A glutamate sits among the proline and isoleucine side chains of a helix at this site, close to a strand whose backbone is open for pairing. The target is a 3-hydroxyacyl-ACP dehydratase from Bacteroidota, an enzyme of fatty acid synthesis. All structures and binding changes here are a prediction model's estimates, not measurements.

Target: MGILDLVIAEGGALKQFIPQRNPIIMVERLHLAEGGKTISSLTIMPDNIFCKDGFLEEPGLIENIAQTAALGVGYAYSNQSKNVPTGYIGAIQKLTIHKLPKSNSVICTEVNVEHEVFNTTLINGKISCEGEILVECSMKIFLDEKK

Starting 73-residue minibinder: MEELEVLEADGYRVLVYRRLERSRELDIEAERLMVGDKPVHVLRDEDGEVIYVIVDNEPVSEEEFEEILEAVR

Predicted starting complex, target first:
């Protein structure tokens, strides 16, 4: 049984954990969210706003990683009956995009929290497709609890 | 300025990105600013060039979006 066979939440249920909505939401299924690790997946539909010429392009990949990180935070806050904060990207470091994933494929995104200091979270993110790593980065995420 | 596209769906307008160089480590800076009453998120490459711009999960009119583009360039 692979990790993608276990689904904690999917589709509309993700709206309780993150603020993004169609057409900007870039995560579809939550598979794991514990211990600072979050795993999500997304079926890349051909009409995804960030698809061009049959591939999910860079803005979609960046959003997918950031929103996967936000899913982990939102899920944790929801489980504690806390108001889910809004996060935004502060910086992306050591971003490497090896290859764009094709439309109609499923990408798997793993985020690991490295450090948390005040309202800043440093994560490492990876996107894979069929076992091949396509994207890697470190990302600084700021949490905005005013919302 | 490089070739940029305006992407539109369901009243949302997302600017637009520069294609990023593949298989190379890149650093990207993000900023958040207010244009009128709209919070705007801008990602820029190492040279300060805009990669993409998005408004905080809100639909924007074409007129509002043009104001945002002028503010971030």
């Amino acid at each position: 049984m692979g990790i993608l066979d276990l689904v904690i939440a999917e589709g509309g249920a993700l709206k309780q954990f993150i603020p993004q909505r169609n057409p900007i939401i870039m995560v579809e299924r939550l598979h794991l969210a514990e211990g600072g690790k979050t795993i999500s997946s997304l079926t890349i539909m051909p009409d995804n706003i960030f698809c061009k010429d049959g591939f999910l392009e860079e803005p979609g990949l960046i959003e997918n990683i950031a929103q996967t990180a936000a899913l982990g935070v939102g899920y944790a806050y929801s489980n504690q009956s806390k108001n889910v904060p809004t996060g935004y990207i502060g910086a992306i470091q050591k971003l490497t995009i090896h290859k764009l994933p094709k439309s109609n494929s499923v990408i798997c995104t793993e985020v690991n929290v490295e450090h948390e200091v005040f309202n800043t979270t440093l994560i490492n993110g990876k996107i894979s497709c069929e076992g091949e790593i396509l994207v890697e980065c470190s990302m600084k995420i700021f949490l905005d609890e005013k919302k | 300025m490089e070739e940029l596209e305006v992407l539109e769906a369901d009243g949302y307008r997302v600017l637009v990105y520069r294609r990023l160089e593949r298989s190379r480590e890149l650093d990207i800076e993000a900023e958040r600013l207010m244009v009128g009453d709209k919070p705007v998120h801008v990602l820029r490459d190492e040279d300060g060039e805009v990669i993409y711009v998005i408004v905080d999960n809100e639909p924007v009119s074409e007129e509002e979006f043009e104001e945002i583009l002028e503010a971030v360039r």

The binder's third strand pairs with target G90 to L95, while its first two strands cover target P23, I24, I49 and F50. Mutations are always in the binder, and "the parent" is the best design so far.

## R22Y/E25K

The predicted interface for R22Y/E25K is likely worse than the parent's. Binder R22 lies against target I97 and L100, whereas tyrosine keeps only L100. Binder K25 still touches target K94, but brings a like charge to it. Either change could be responsible.

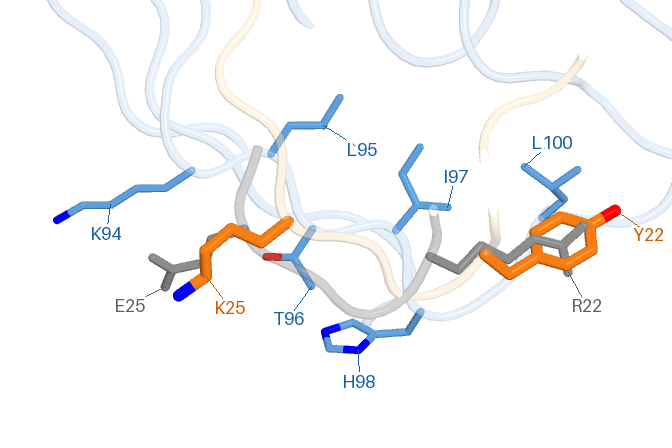
R22Y/E25K near target K94, I97 and L100, with old side chains gray, new ones orange and target residues blue. Each close-up shows one of several predicted models, with close polar atoms joined by dashes; a bond that most other predictions lack is treated as absent in the text.

## E29K/Y52F

Relative to the parent, E29K/Y52F weakens the predicted association. Binder position 29 only grazes the target with either residue. Binder Y52 rests on target P59, I62 and E63 and hydrogen-bonds to E63, the helix glutamate. Phenylalanine keeps the first two contacts but loses E63, so the missing hydroxyl is the likelier cause.

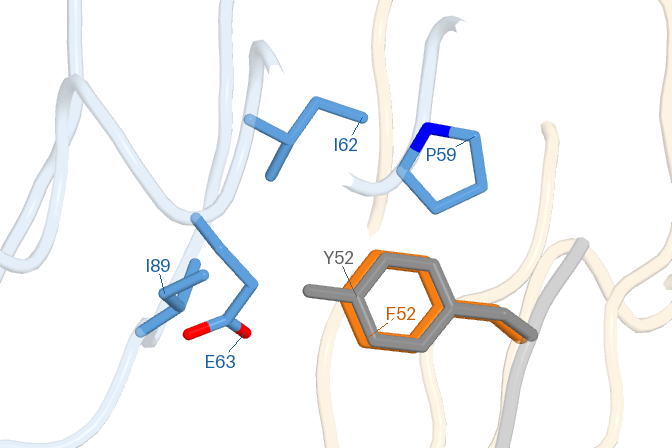
Y52F beside target P59, I62 and E63.

## I28W/Y52L

With I28W/Y52L, predicted binding deteriorates sharply, and the model cannot place the binder reliably. In the parent, binder I28 meets target I92 through both backbone and side chain. Tryptophan may be too bulky there, while leucine at 52 lacks tyrosine's ring and hydroxyl.

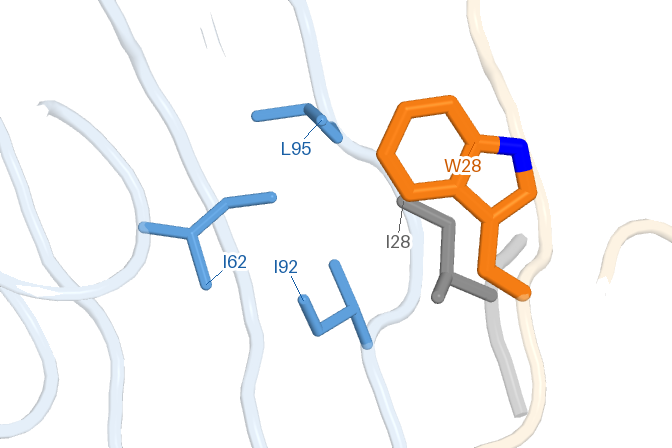
I28W with target I62, I92 and L95.

## L7M/L20E

Under L7M/L20E, modelled binding is about the same. Binder L7 covers target I49 and F50, but methionine holds only I49. Binder E20 gives up leucine's packing and backbone hydrogen bond to target E58. Nearby shifts may compensate: binder R22 replaces R19 in a salt bridge to target E57, and binder R24 pairs with the target I97 backbone. The parent stays.

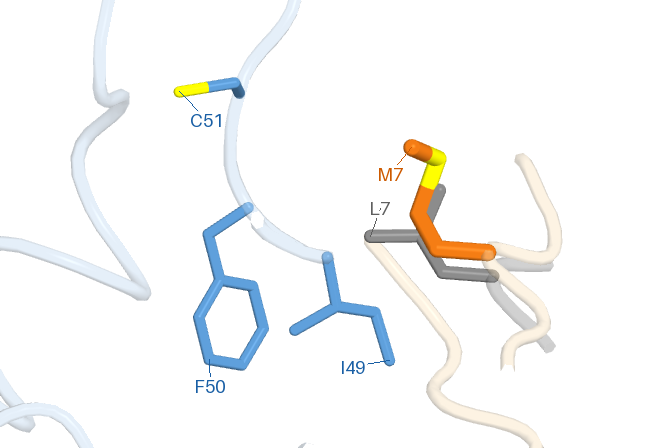
L7M next to target I49 and F50.

## L7K/L20F

The computed interface for L7K/L20F is likely equal to the parent's. Lysine's long chain preserves the contacts with target I49 and F50, and its charge reaches target E57, which binder R19 releases. Binder F20 touches target E58, I62 and L95 but loses the backbone hydrogen bond. These trades seem to cancel, and neither mutation is kept.

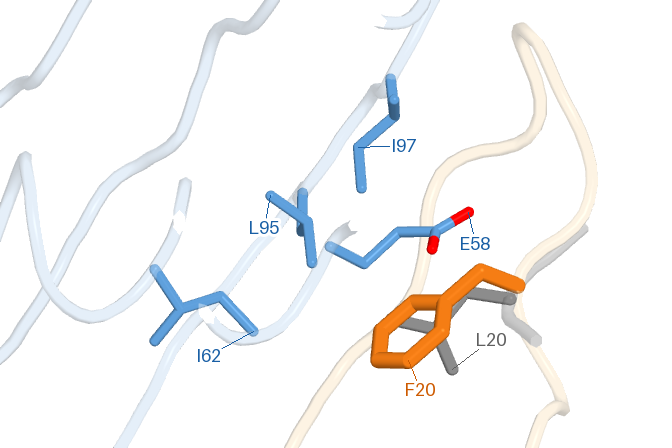
L20F among target E58, I62 and L95.

## L20V/E25M

L20V/E25M leaves the predicted association essentially unaltered. The shorter binder V20 loses target E58, while M25 lies against target K94 as glutamate does. Binder R18 and R22 take over target E57 from R19, suggesting that this loop has several workable arrangements. The parent is retained.

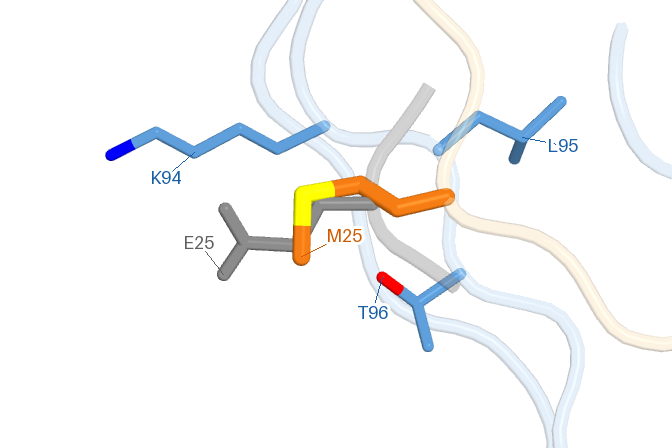
E25M alongside target K94.

## E25V/D56E

For E25V/D56E, expected binding falls below the parent's. Binder V25 still touches target K94, and neither acid at 56 makes a lasting contact. Binder N57 slips off target Q20, and R18 replaces R19 at target E57 while nearing the like-charged target K52. These shifts offer no clear explanation.

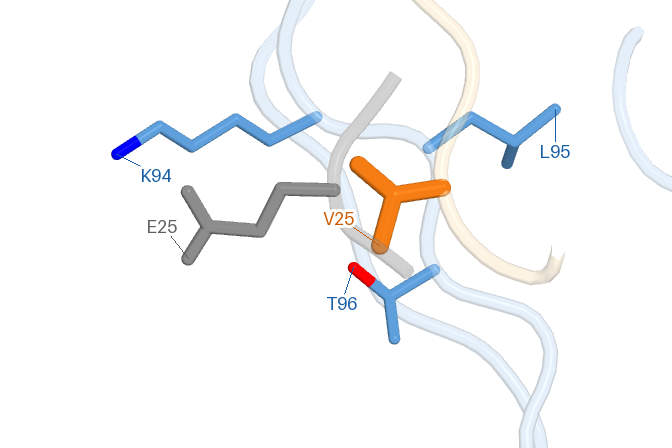
E25V near target K94, L95 and T96.

## L20S/A30F

Under L20S/A30F, predicted binding is worse. Serine loses target E58, but so do glutamate and valine in mutants that fare like the parent. That points toward position 30, where binder A30 fits against target I89 and G90. Phenylalanine touches target G90, A91 and I92 but loses the backbone hydrogen bond to G90, and binder R32 and H41 lose their links to target D144 and Y88, respectively. The ring probably pries the strands apart.

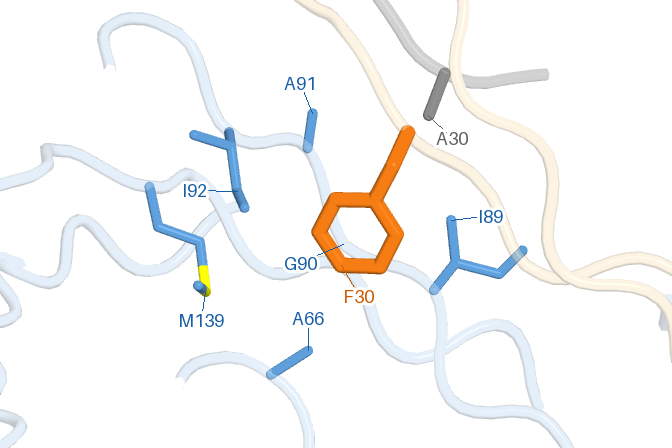
A30F against target I89, G90, A91 and I92.

## R19N/L20P

The predicted interface for R19N/L20P is likely better than the parent's. Binder N19 gives up the salt bridge to target E57 and merely brushes target E58, while P20 has no persistent contact. Binder R18 now bridges to E57 and lies against target K52, despite their like charges. Similar shifts occur in mutants that do not improve, so the contacts leave the gain unexplained. This becomes the parent.

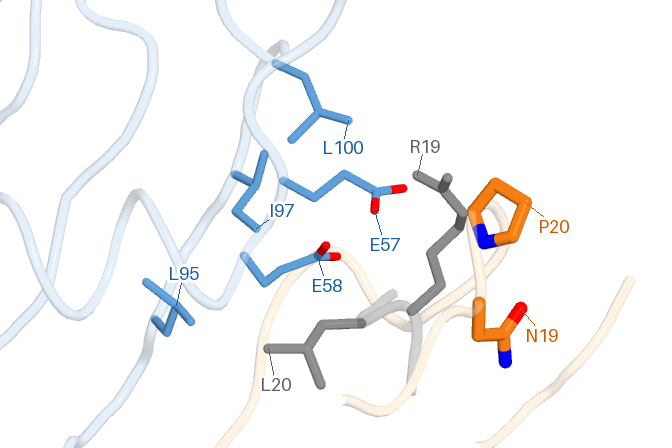
R19N/L20P near target E57 and E58.

## P20L/A30G

Relative to the new parent, P20L/A30G strengthens the modelled association. The restored leucine touches target E58 again, and binder R22 settles against target I97 and L100. Glycine drops alanine's packing but keeps the backbone hydrogen bond to target G90, while binder L43 moves from target I62 to I89. A smaller residue may allow a closer fit, though the leucine could equally account for the gain. Both are carried forward.

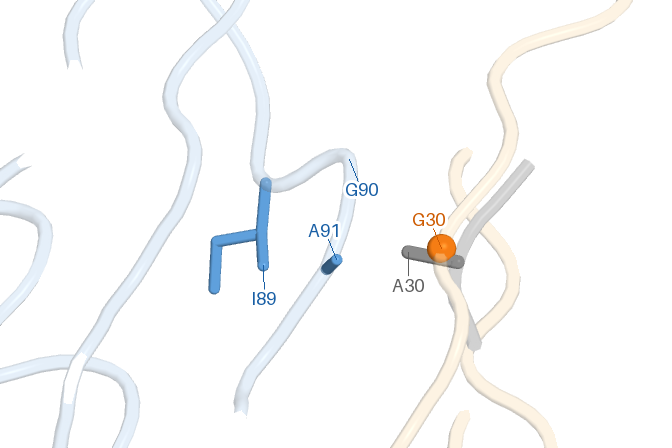
A30G opposite target I89, G90 and A91.

## L7Q/E31R

With L7Q/E31R, predicted binding drops steeply. Binder Q7 keeps target I49 but loses F50, and position 31 only skims target Y88 and I89 either way. Methionine also loses F50 without such a penalty, so that contact alone is an insufficient explanation. An amide on this hydrophobic patch, or the charge reversal at 31, may matter.

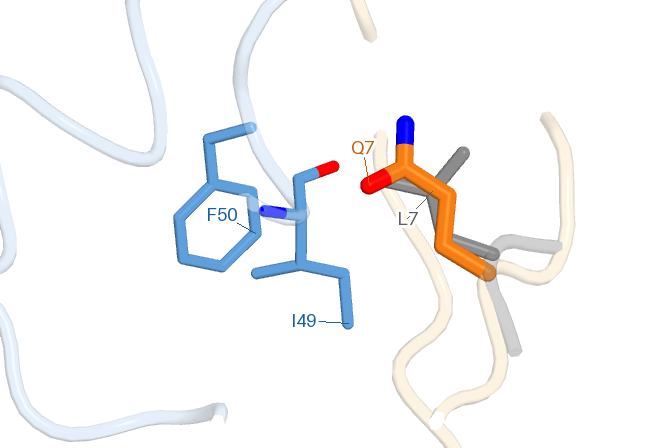
L7Q beside target I49 and F50.

## E25I/E29M

Under E25I/E29M, computed binding is roughly unaffected. Binder I25 leaves target K94 and just grazes L95, M29 stays peripheral, and R22 loses target I97. Neither glutamate appears essential, but the parent keeps both.

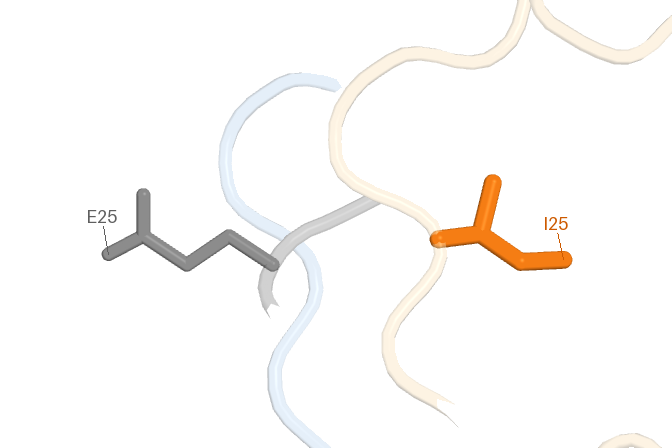
E25I, with the old binder laid onto the new pose and no target residue close enough to draw.

## E25Q/N57D

The modelled interface for E25Q/N57D is likely worse than the parent's. Binder Q25 maintains contact with target K94. Binder N57 rests against target P19, whereas aspartate hardly reaches P19 or Q20. Since the isoleucine mutant tolerates losing the charge at 25, position 57 is the more plausible culprit.

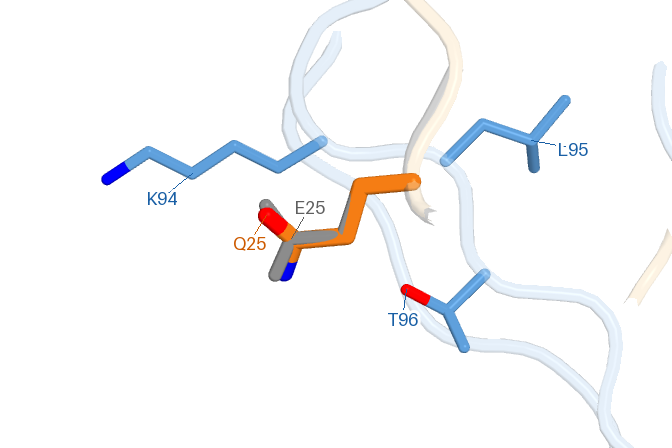
E25Q near target K94.

## E25A/Y52D

E25A/Y52D greatly weakens the predicted association, leaving no dependable binding pose. The parent's Y52 contacts target F50, P59 and E63. Aspartate removes the ring and would face E63 with a negative charge in place of a hydrogen-bond donor. That probably outweighs trimming binder E25 away from target K94.

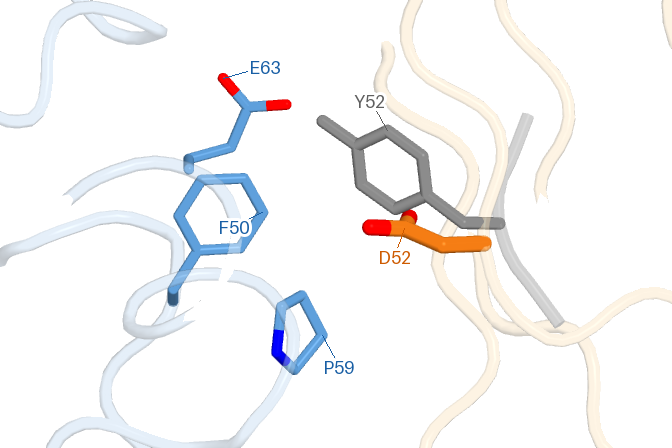
Y52D with target F50, P59 and E63.

## D10G/N19L

For D10G/N19L, expected binding deteriorates markedly. Binder G10 loses aspartate's faint contact with target P23, while L19 presses against target E58, which asparagine only brushes. Glycine might loosen the turn between the first two strands, and leucine may suit acidic surroundings poorly, but the contacts do not explain so large a loss.

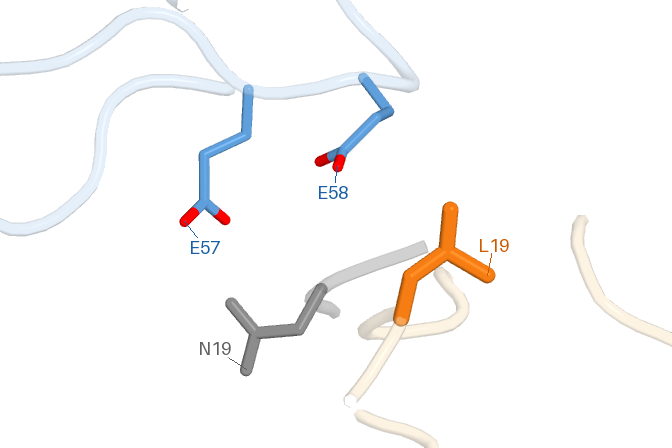
N19L near target E57 and E58.

## Y17L/S23N

Under Y17L/S23N, predicted binding is better. Neither residue at binder position 17 engages the target. S23 has no stable contact in this parent, but asparagine pairs backbone to backbone with target I97 and hydrogen-bonds to target H98. Binder L20 also gains I97. Extending the strand pairing is the likely benefit, although an indirect effect of L17 remains possible. Both mutations join the parent.

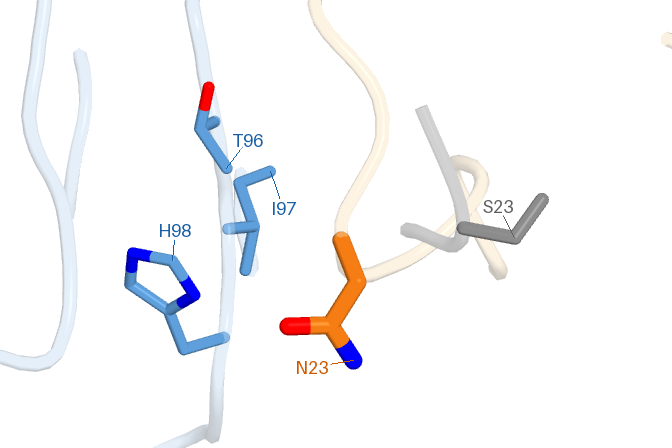
S23N beside target T96, I97 and H98.

## Y12R/L20P

The predicted interface for Y12R/L20P is likely far worse than the parent's, with no trustworthy placement of the binder. Binder Y12 covers target P23 and I24, a nonpolar surface ill suited to arginine. Proline also replaces L20, which holds target E58 and I97. Because proline appears in an earlier improved mutant, Y12R is the stronger suspect, though the loop has since changed.

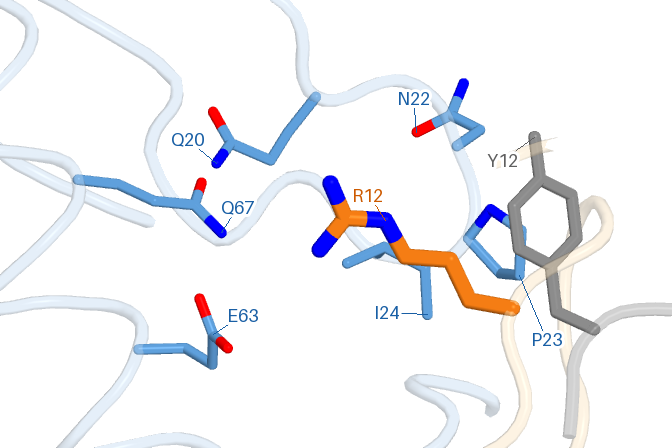
Y12R near target P23 and I24, with the mutant laid onto the earlier design's pose.

## E21F/E25D

Relative to the parent, E21F/E25D weakens the computed association. Binder E21 makes no lasting contact, while phenylalanine reaches target E58 and L95. Meanwhile binder L20 loses target E58 and I97, including its backbone hydrogen bond, and the shorter D25 loses target K94. The ring seems to displace its neighbor.

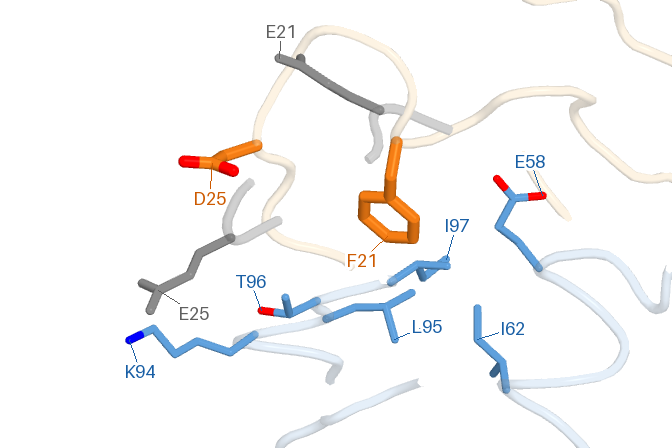
E21F/E25D near target E58, K94, L95 and I97.

## What the target wants

The best design is the Y17L/S23N mutant, carrying Y17L/R19N/S23N/A30G overall. Its modelled interface is confident, and it is predicted to bind far better than the starting design.

Final sequence: MEELEVLEADGYRVLVLRNLERNRELDIEGERLMVGDKPVHVLRDEDGEVIYVIVDNEPVSEEEFEEILEAVR

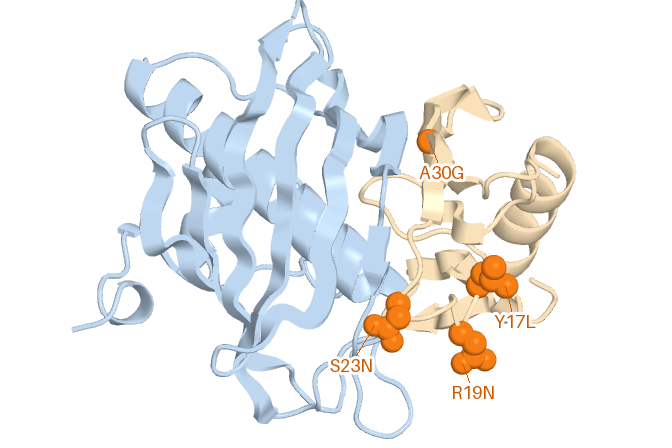
The final complex, with the target pale blue, the binder pale orange and side chains that differ from the start as orange spheres.

The predictions favor a continuous backbone pairing, with binder L26, D27, I28 and G30 along target G90 to L95, extended by binder N23 at target I97 and H98. They favor a very small residue at 30 and aliphatic isoleucine at 28. Binder Y52 offers a ring for target F50 and P59 and a hydroxyl for E63, and every mutant replacing it fares worse. Binder Y12 and a side chain with a long nonpolar portion at 7 cover target P23, I24, I49 and F50.

Around that core, the predictions favor neutral asparagines at binder 19 and 57, leucine at 20, and arginines at 18, 22 and 32 facing target E57, E58 and D144, respectively. Binder positions 20 and 25 tolerate some variety. Since the mutations come in pairs, individual blame is an inference, but the things to avoid appear to be large rings at 21, 28 or 30, charged replacements for Y12 or Y52, and new contacts that cost backbone pairing.